Side-chain replacements in a minibinder against a DUF1917 protein

The target was a DUF1917 domain-containing protein from Chloroflexota.

Target sequence: MSDDHKPQPPNLDLIQMVQNARMLHDNDAIPSKVSSVYWIECKRQGDDPAPTARSGEFRVTTRVQDVDALWARIKAATESGELGYKAKVSTRPAADKQHPDARLICIRTYDADDSADLARIEAKLRDLGIDGELPYIRDSK

Starting binder sequence: GVDIKFLLEEGNFEELEEVGFEIGEKYSPKIKEIWLDAVDDFRYLFEDKQATPKLIKAYANYLDYLIEEAKNQ

Predicted starting complex, target first:
């Protein structure tokens, strides 16, 4: 009744093809050894509460020589539910190429207003060996 | 309302992200996540100068579809 302005059906095959060129979901992938995509992503396994609209992420900058070991730890913690609902790691430097060895890991959280949960996730990241600056970026402005 | 195809053609990713934030706040956090992932995928095409008219049309239609799905949640 209320759907008389529906758009045309999407071309899901084309959308998926672009997604696959951008991001790899293979749990065995090694960030420093993958060049065909920009990101590798992992997700929490098992019971996975949905994020709220107030989701956000911690961002970790690291170097290509350190990224594989750090990613392995973040991936395991994400999959076991010790962090947030998903994380991703870059396989290439930022487009500006001023820092060719820089790599970025993004760790999604459930709700930026849940200060206890953010503190829990930050503490786990510190236990995984992340020292120094750990900026948090909210989705909403 | 919002002309998604125009925003994609102009590479106006700040406005595209803001639509995603509004979808999450007003309708569906799940569809916001899908929206933001799609915008990010398109951003890389656009920045690499690979956003052909065919891809722009496909993404505009997909993003419009996501808005309608969000309203029906």
């Amino acid at each position: 009744m209320s759907d008389d302005h529906k758009p045309q059906p999407p071309n899901l095959d084309l959308i998926q093809m672009v997604q696959n060129a951008r991001m790899l979901h293979d749990n065995d992938a090694i960030p420093s050894k993958v060049s065909s995509v920009y990101w590798i992503e992992c997700k929490r396994q098992g019971d996975d509460p949905a994020p709220t609209a107030r989701s956000g992420e911690f961002r970790v900058t690291t170097r290509v020589q350190d990224v594989d070991a750090l990613w392995a730890r973040i991936k395991a913690a994400t999959e076991s539910g010790e962090l947030g609902y998903k994380a991703k790691v870059s396989t290439r430097p930022a487009a500006d190429k001023q820092h060719p060895d820089a790599r970025l890991i993004c760790i999604r959280t459930y709700d930026a207003d849940d200060s206890a949960d953010l503190a829990r996730i930050e503490a786990k990241l510190r236990d995984l060996g992340i020292d120094g600056e750990l900026p948090y970026i909210r989705d909403s402005k | 309302g919002v002309d998604i195809k125009f925003l994609l053609e102009e590479g106006n990713f700040e406005e595209l992200e803001e639509v995603g934030f509004e979808i999450g706040e007003k309708y569906s956090p799940k569809i916001k996540e899908i929206w933001l992932d799609a915008v990010d995928d398109f951003r890389y095409l656009f920045e690499d100068k690979q956003a052909t008219p065919k891809l722009i049309k496909a993404y505009a239609n997909y993003l419009d579809y996501l808005i309608e799905e969000a309203k029906n949640q």

All structures and binding effects described here were computed rather than measured.

The first candidate changed the binder from D to Q at position 41 and N to T at position 61. Its predicted affinity came out behind that of the starting sequence. On binder helix 3, D41 had formed a salt bridge with target R22, whereas neutral glutamine only rested against target Q19. On helix 4, threonine touched target Q8 and P10 but lacked the asparagine's hydrogen bonds to the backbone of target Q8 and P9. Either loss could have mattered.

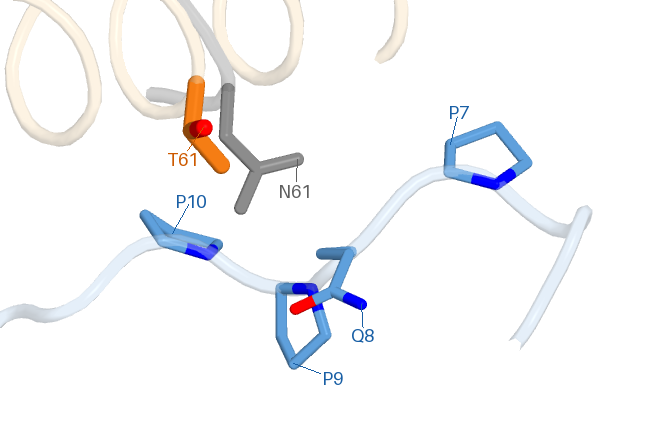
N to T at position 61 beside target P7, Q8, P9 and P10, with the old side chain gray, the new one orange and target residues blue. Each close-up shows one of several predicted models, with close polar atoms joined by dashes; only those that persist from model to model count as bonds in the text.

Replacing E with L at position 33 and Y with Q at position 62 yielded a much looser predicted binder. Binder E33 had hydrogen-bonded to target Y85 and paired with target K86 and R108, while binder Y62 had covered target P10, L12 and I15. The variant could not be placed reliably, plausibly because a charged patch now faced a hydrocarbon and a nonpolar patch faced an amide.

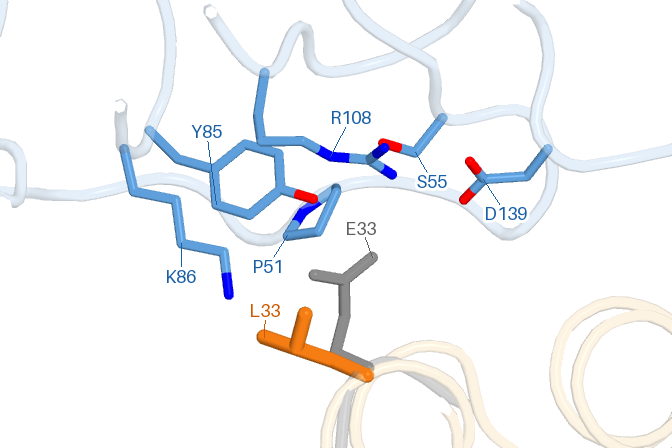
E to L at position 33, laid onto the earlier pose, near target Y85, K86 and R108.

For F to N at position 21 with L to F at position 45, the computed verdict was neutral for binding. On helix 2, asparagine gave up most of the ring's contact with target D139 and S140, while binder F45 kept target V18 and also reached A21. The effects may have been small or may have cancelled.

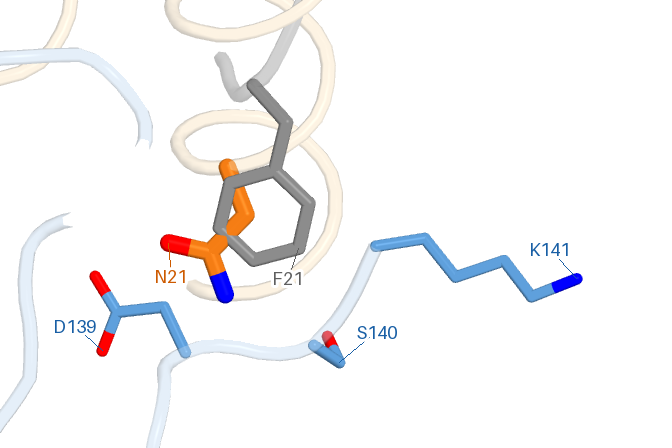
F to N at position 21 beside target D139, S140 and K141.

With Y to S at position 59 and Y to P at position 62, predicted affinity fell far behind the start. The two tyrosines had together covered target P10, L12, I15 and V18. No dependable pose emerged, but both rings were gone, and proline, lacking a backbone NH, may also have distorted helix 4.

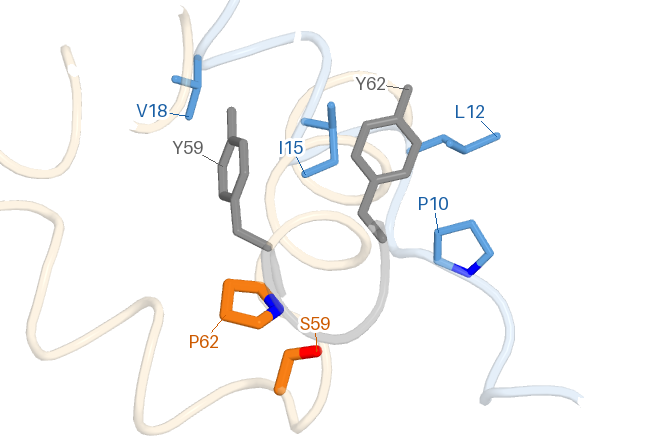
Y to S at position 59 and Y to P at position 62, laid onto the earlier pose, with target P10, L12, I15 and V18.

E to D at position 14, together with L to V at position 45, yielded a much tighter binder in the prediction. Position 14 had no lasting target contact in either form, and valine sat against target V18 as leucine had. Elsewhere, binder D37 gained a salt bridge to target K43, while binder E33 lost its bridges to target K86 and R108. These contacts did not explain so large a gain. Both replacements were carried forward as the parent sequence.

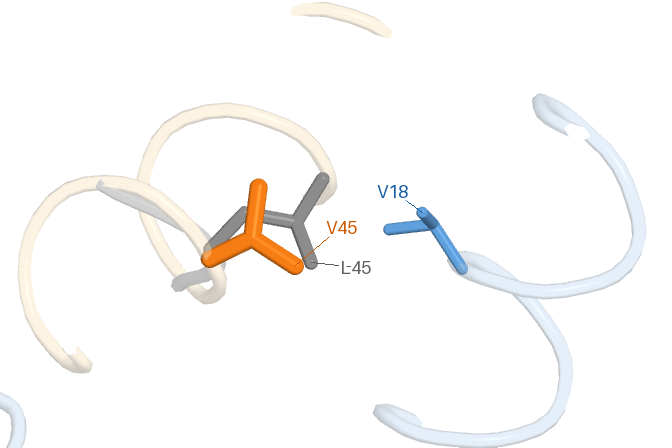
L to V at position 45 beside target V18, with the old binder laid onto the new pose.

Y to L at position 44 with Y to W at position 59 was predicted to be strongly destabilizing for binding. Binder Y44 had lain across target A21, R22, H25 and V37, and binder Y59 against target I15 and V18. Leucine may have covered too little, or tryptophan may have been too bulky, but the new pose was too uncertain to tell.

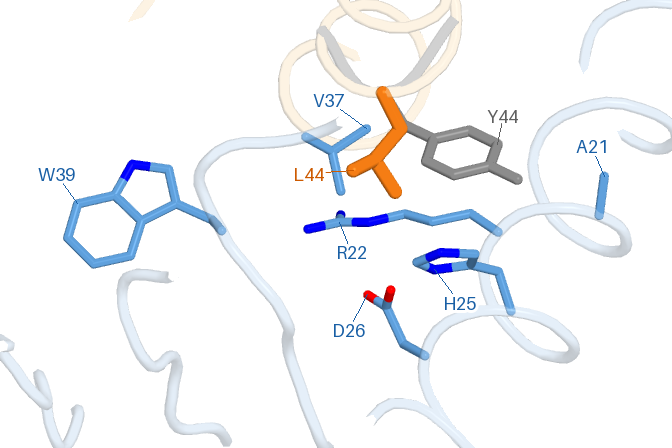
Y to L at position 44, laid onto the earlier pose, near target A21, R22, H25 and V37.

The modelled affinity for E to W at position 33 plus D to Y at position 37 came out far behind the parent sequence. Binder E33 had met target P51 and Y85, and binder D37 had paired with target K43 and K86. The candidate found no convincing placement. Large neutral rings probably suited this lysine-bearing surface less well than carboxylates did.

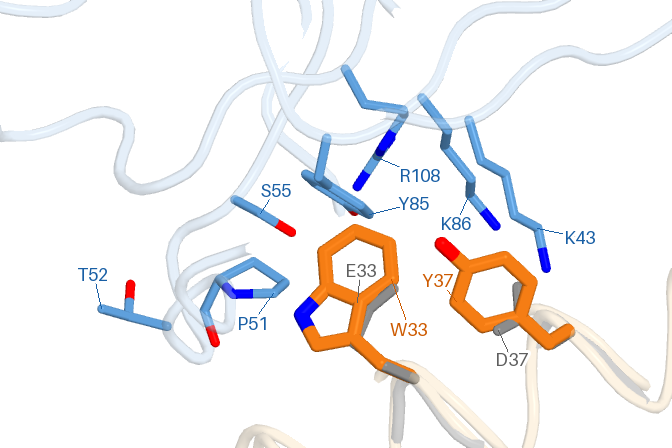
E to W at position 33 and D to Y at position 37, laid onto the earlier pose, near target K43, P51, Y85 and K86.

Changing F to G at position 21 and E to A at position 33 gave a much looser computed binder. Neither small residue held on to the target, so position 21 lost target D139 and S140, and position 33 lost target P51 and the hydrogen bond to Y85. Since an earlier candidate had tolerated losing binder F21, position 33 looked the likelier cause, although glycine could also have weakened helix 2.

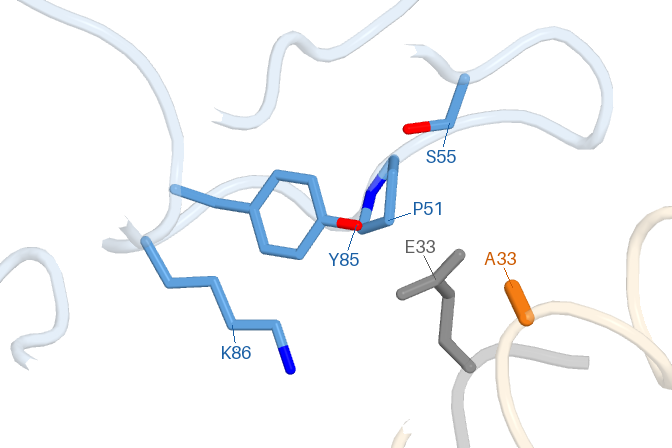
E to A at position 33 with target P51, S55, Y85 and K86.

The predicted verdict on F to R at position 21 with D to T at position 48 was stabilizing for binding. Arginine gave up the ring's packing against target D139 and S140, and threonine only grazed target S36 and V37, as aspartate had. No new contact accounted for the gain, though arginine may simply have suited a partly exposed site. This candidate became the parent sequence, retaining binder D14 and V45.

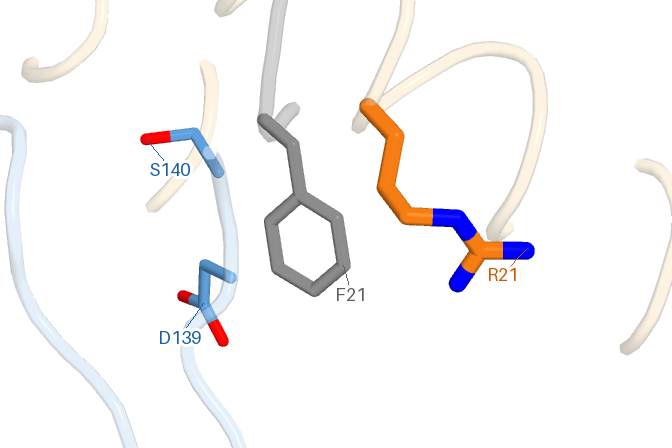
F to R at position 21 with target D139 and S140.

Set against that parent sequence, D to E at position 41 with E to T at position 47 came out far behind in predicted affinity. Binder E41 hydrogen-bonded to target Q19 but lost the salt bridge to target R22, suggesting that reach mattered as well as charge. Binder E47 had touched target V37 and bonded to the backbone of target Y38, whereas threonine bonded to the backbone of target S36. Either shift could have been responsible.

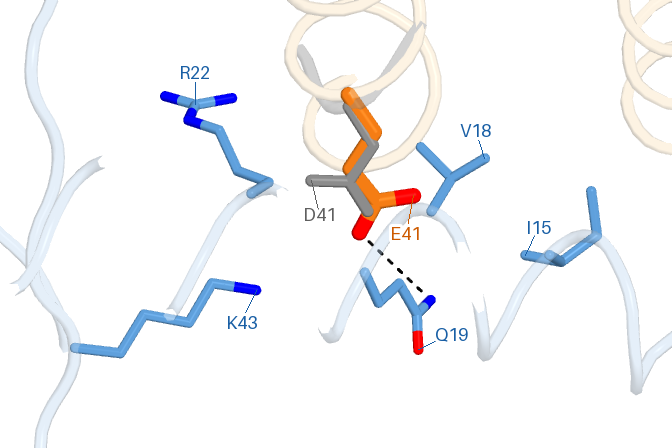
D to E at position 41 near target V18, Q19 and R22.

V to L at position 45 and L to V at position 55 yielded a binder predicted to match the parent sequence. Restored leucine still met target V18, while the shorter V55 on binder helix 4 withdrew from target L14 and V18. That packing seemed dispensable here, and the result cautioned against crediting binder V45 alone for the earlier gain.

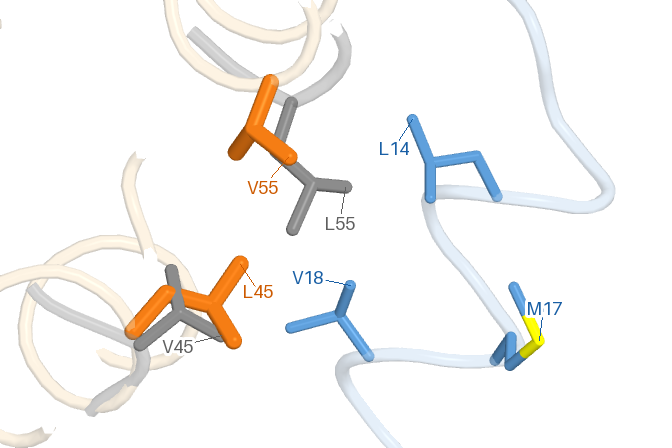
V to L at position 45 and L to V at position 55 with target L14, M17 and V18.

P to F at position 29 with Y to L at position 65 was computed to be neutral for binding. Phenylalanine extended the contact from target A53 to P51 and T52, and leucine extended it from target P10 to P7 and P9. Binder E33 meanwhile lost target P51 and Y85, so either the added packing compensated or those contacts were not essential.

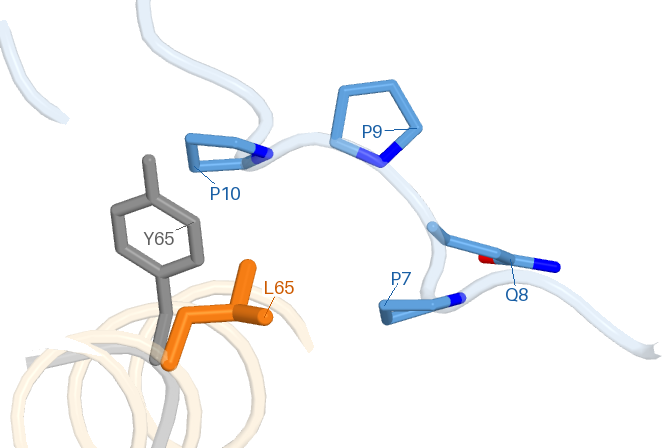
Y to L at position 65 beside target P7, Q8, P9 and P10.

With K to L at position 54 and Y to V at position 65, expected affinity came out even with the parent sequence. Leucine leaned on target L14 as lysine had, presumably standing in for its hydrocarbon stem. Valine kept target P10 and added P7, so these prolines did not appear to require a ring at position 65.

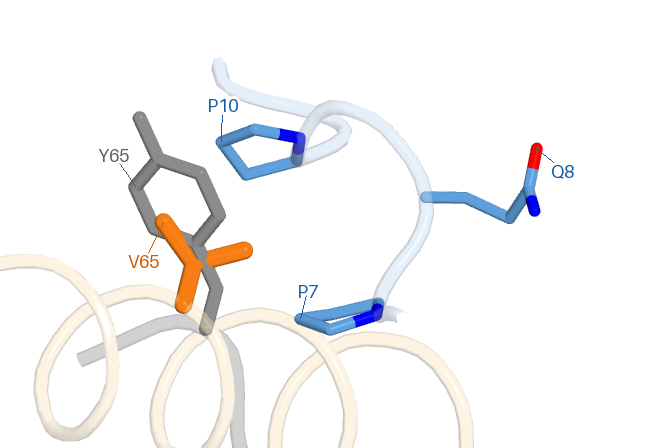
Y to V at position 65 beside target P7, Q8 and P10.

Replacing D with E at position 40 and Y with G at position 65 produced an equivalent binder in the model. Binder D40 had sat near the like charge of target E41, and the longer acid merely brushed target R22 and W39. Glycine lost contact with target P10, further suggesting that position 65 contributed little.

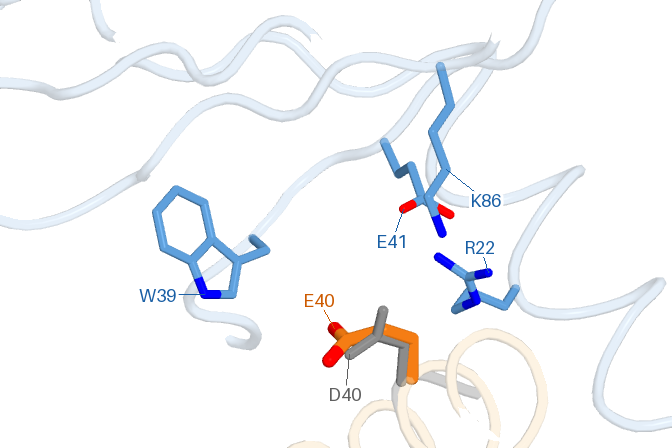
D to E at position 40 with target R22, W39, E41 and K86.

For D to W at position 40 with R to F at position 43, the modelled verdict was destabilizing for binding. Tryptophan removed an acid from beside target E41 and settled against target W39 and K88, while phenylalanine, like arginine, hardly reached the target. The contacts offered no clear explanation, though leaving aromatic surface exposed may have carried a cost.

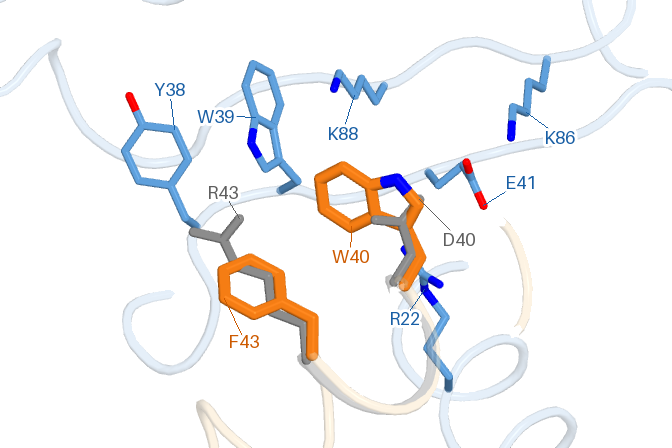
D to W at position 40 and R to F at position 43 near target Y38, W39, E41 and K88.

The predicted affinity for D to K at position 14 plus N to D at position 61 was level with the parent sequence. Position 14 stayed off the interface despite the charge reversal. Binder D61, without the amide donor, lost the hydrogen bond to the backbone of target Q8. That bond therefore seemed expendable, pointing to position 41 as the first candidate's problem.

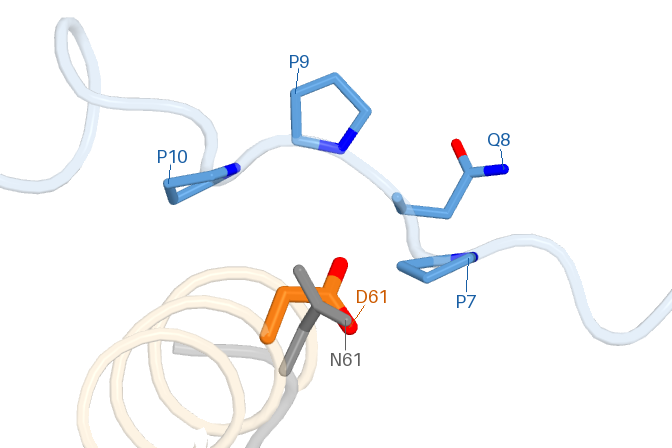
N to D at position 61 beside target P7, Q8, P9 and P10.

D to W at position 41 with E to L at position 47 yielded a far looser predicted binder. No trustworthy pose was obtained. Tryptophan could not replace the salt bridge to target R22, nor could leucine's side chain hydrogen-bond to the backbone of target Y38, so losing these polar anchors was a likely cause.

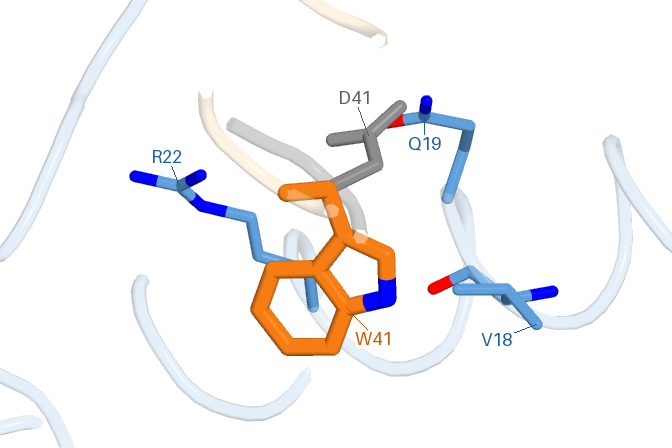
D to W at position 41, laid onto the earlier pose, with target V18, Q19 and R22.

D to E at position 40 with Y to F at position 59 was neutral for predicted binding. Glutamate again only skimmed the target, and phenylalanine preserved the packing against target I15 and V18. The ring, rather than its hydroxyl, appeared to be what this nonpolar patch needed.

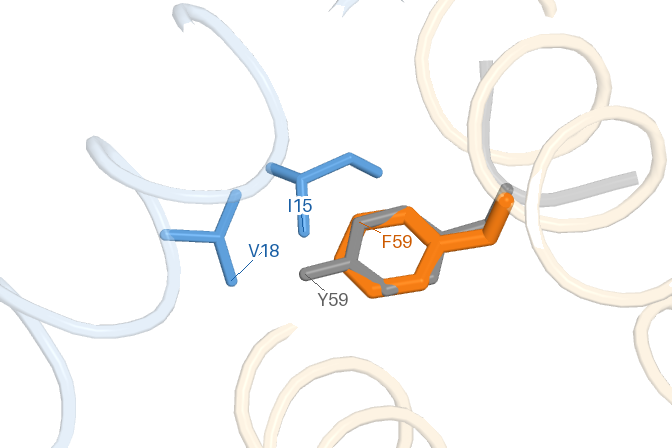
Y to F at position 59 beside target I15 and V18.

With K to W at position 32 and N to W at position 61, computed affinity came out far behind the parent sequence. Binder W32 touched and hydrogen-bonded to target D139 but could not reproduce lysine's salt bridge. Binder W61 spread over target Q8, P9 and P10 without the backbone hydrogen bond. The lost charge pair was a plausible cause, though bulk at either site could have contributed.

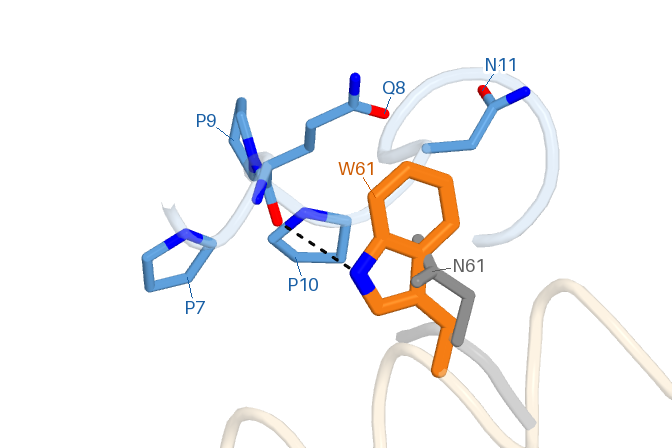
N to W at position 61 near target Q8, P9 and P10.

The best design overall was the ninth candidate, carrying E to D at position 14, F to R at position 21, L to V at position 45 and D to T at position 48. It was predicted to bind far better than the start, with a confidently modelled interface.

Final binder sequence: GVDIKFLLEEGNFDELEEVGREIGEKYSPKIKEIWLDAVDDFRYVFETKQATPKLIKAYANYLDYLIEEAKNQ

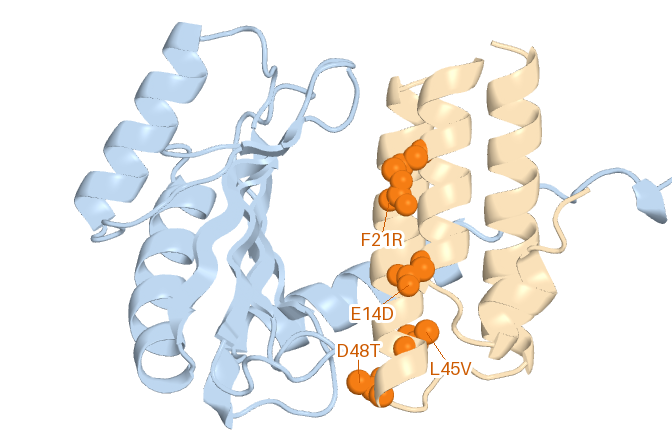
The whole final complex, with the target pale blue, the binder pale orange and side chains that differ from the start as orange spheres.

The predictions favored a binder that met this target with helices 3 and 4, although paired replacements left each position's role an inference. On helix 3, they favored a positive K32 facing target D139, acids at 33 and 37 near target Y85 and K86, a short acid at 41 for target R22, and E47 reaching the backbone of target Y38. For packing, they favored Y44 across target A21, R22 and H25, a nonpolar residue at 45 against target V18, tyrosine or phenylalanine at 59 against target I15 and V18, and Y62 over target P10 and I15.

Binder positions 14, 54, 55 and 65 tolerated the replacements tried, and the best design needed little or no target contact from R21 and T48. The predictions argued against stripping the charges at 32, 33, 37 and 41, lengthening the acid at 41, removing the rings at 44, 59 and 62, or putting proline within helix 4. Every candidate that introduced tryptophan fared worse, even where it visibly added packing.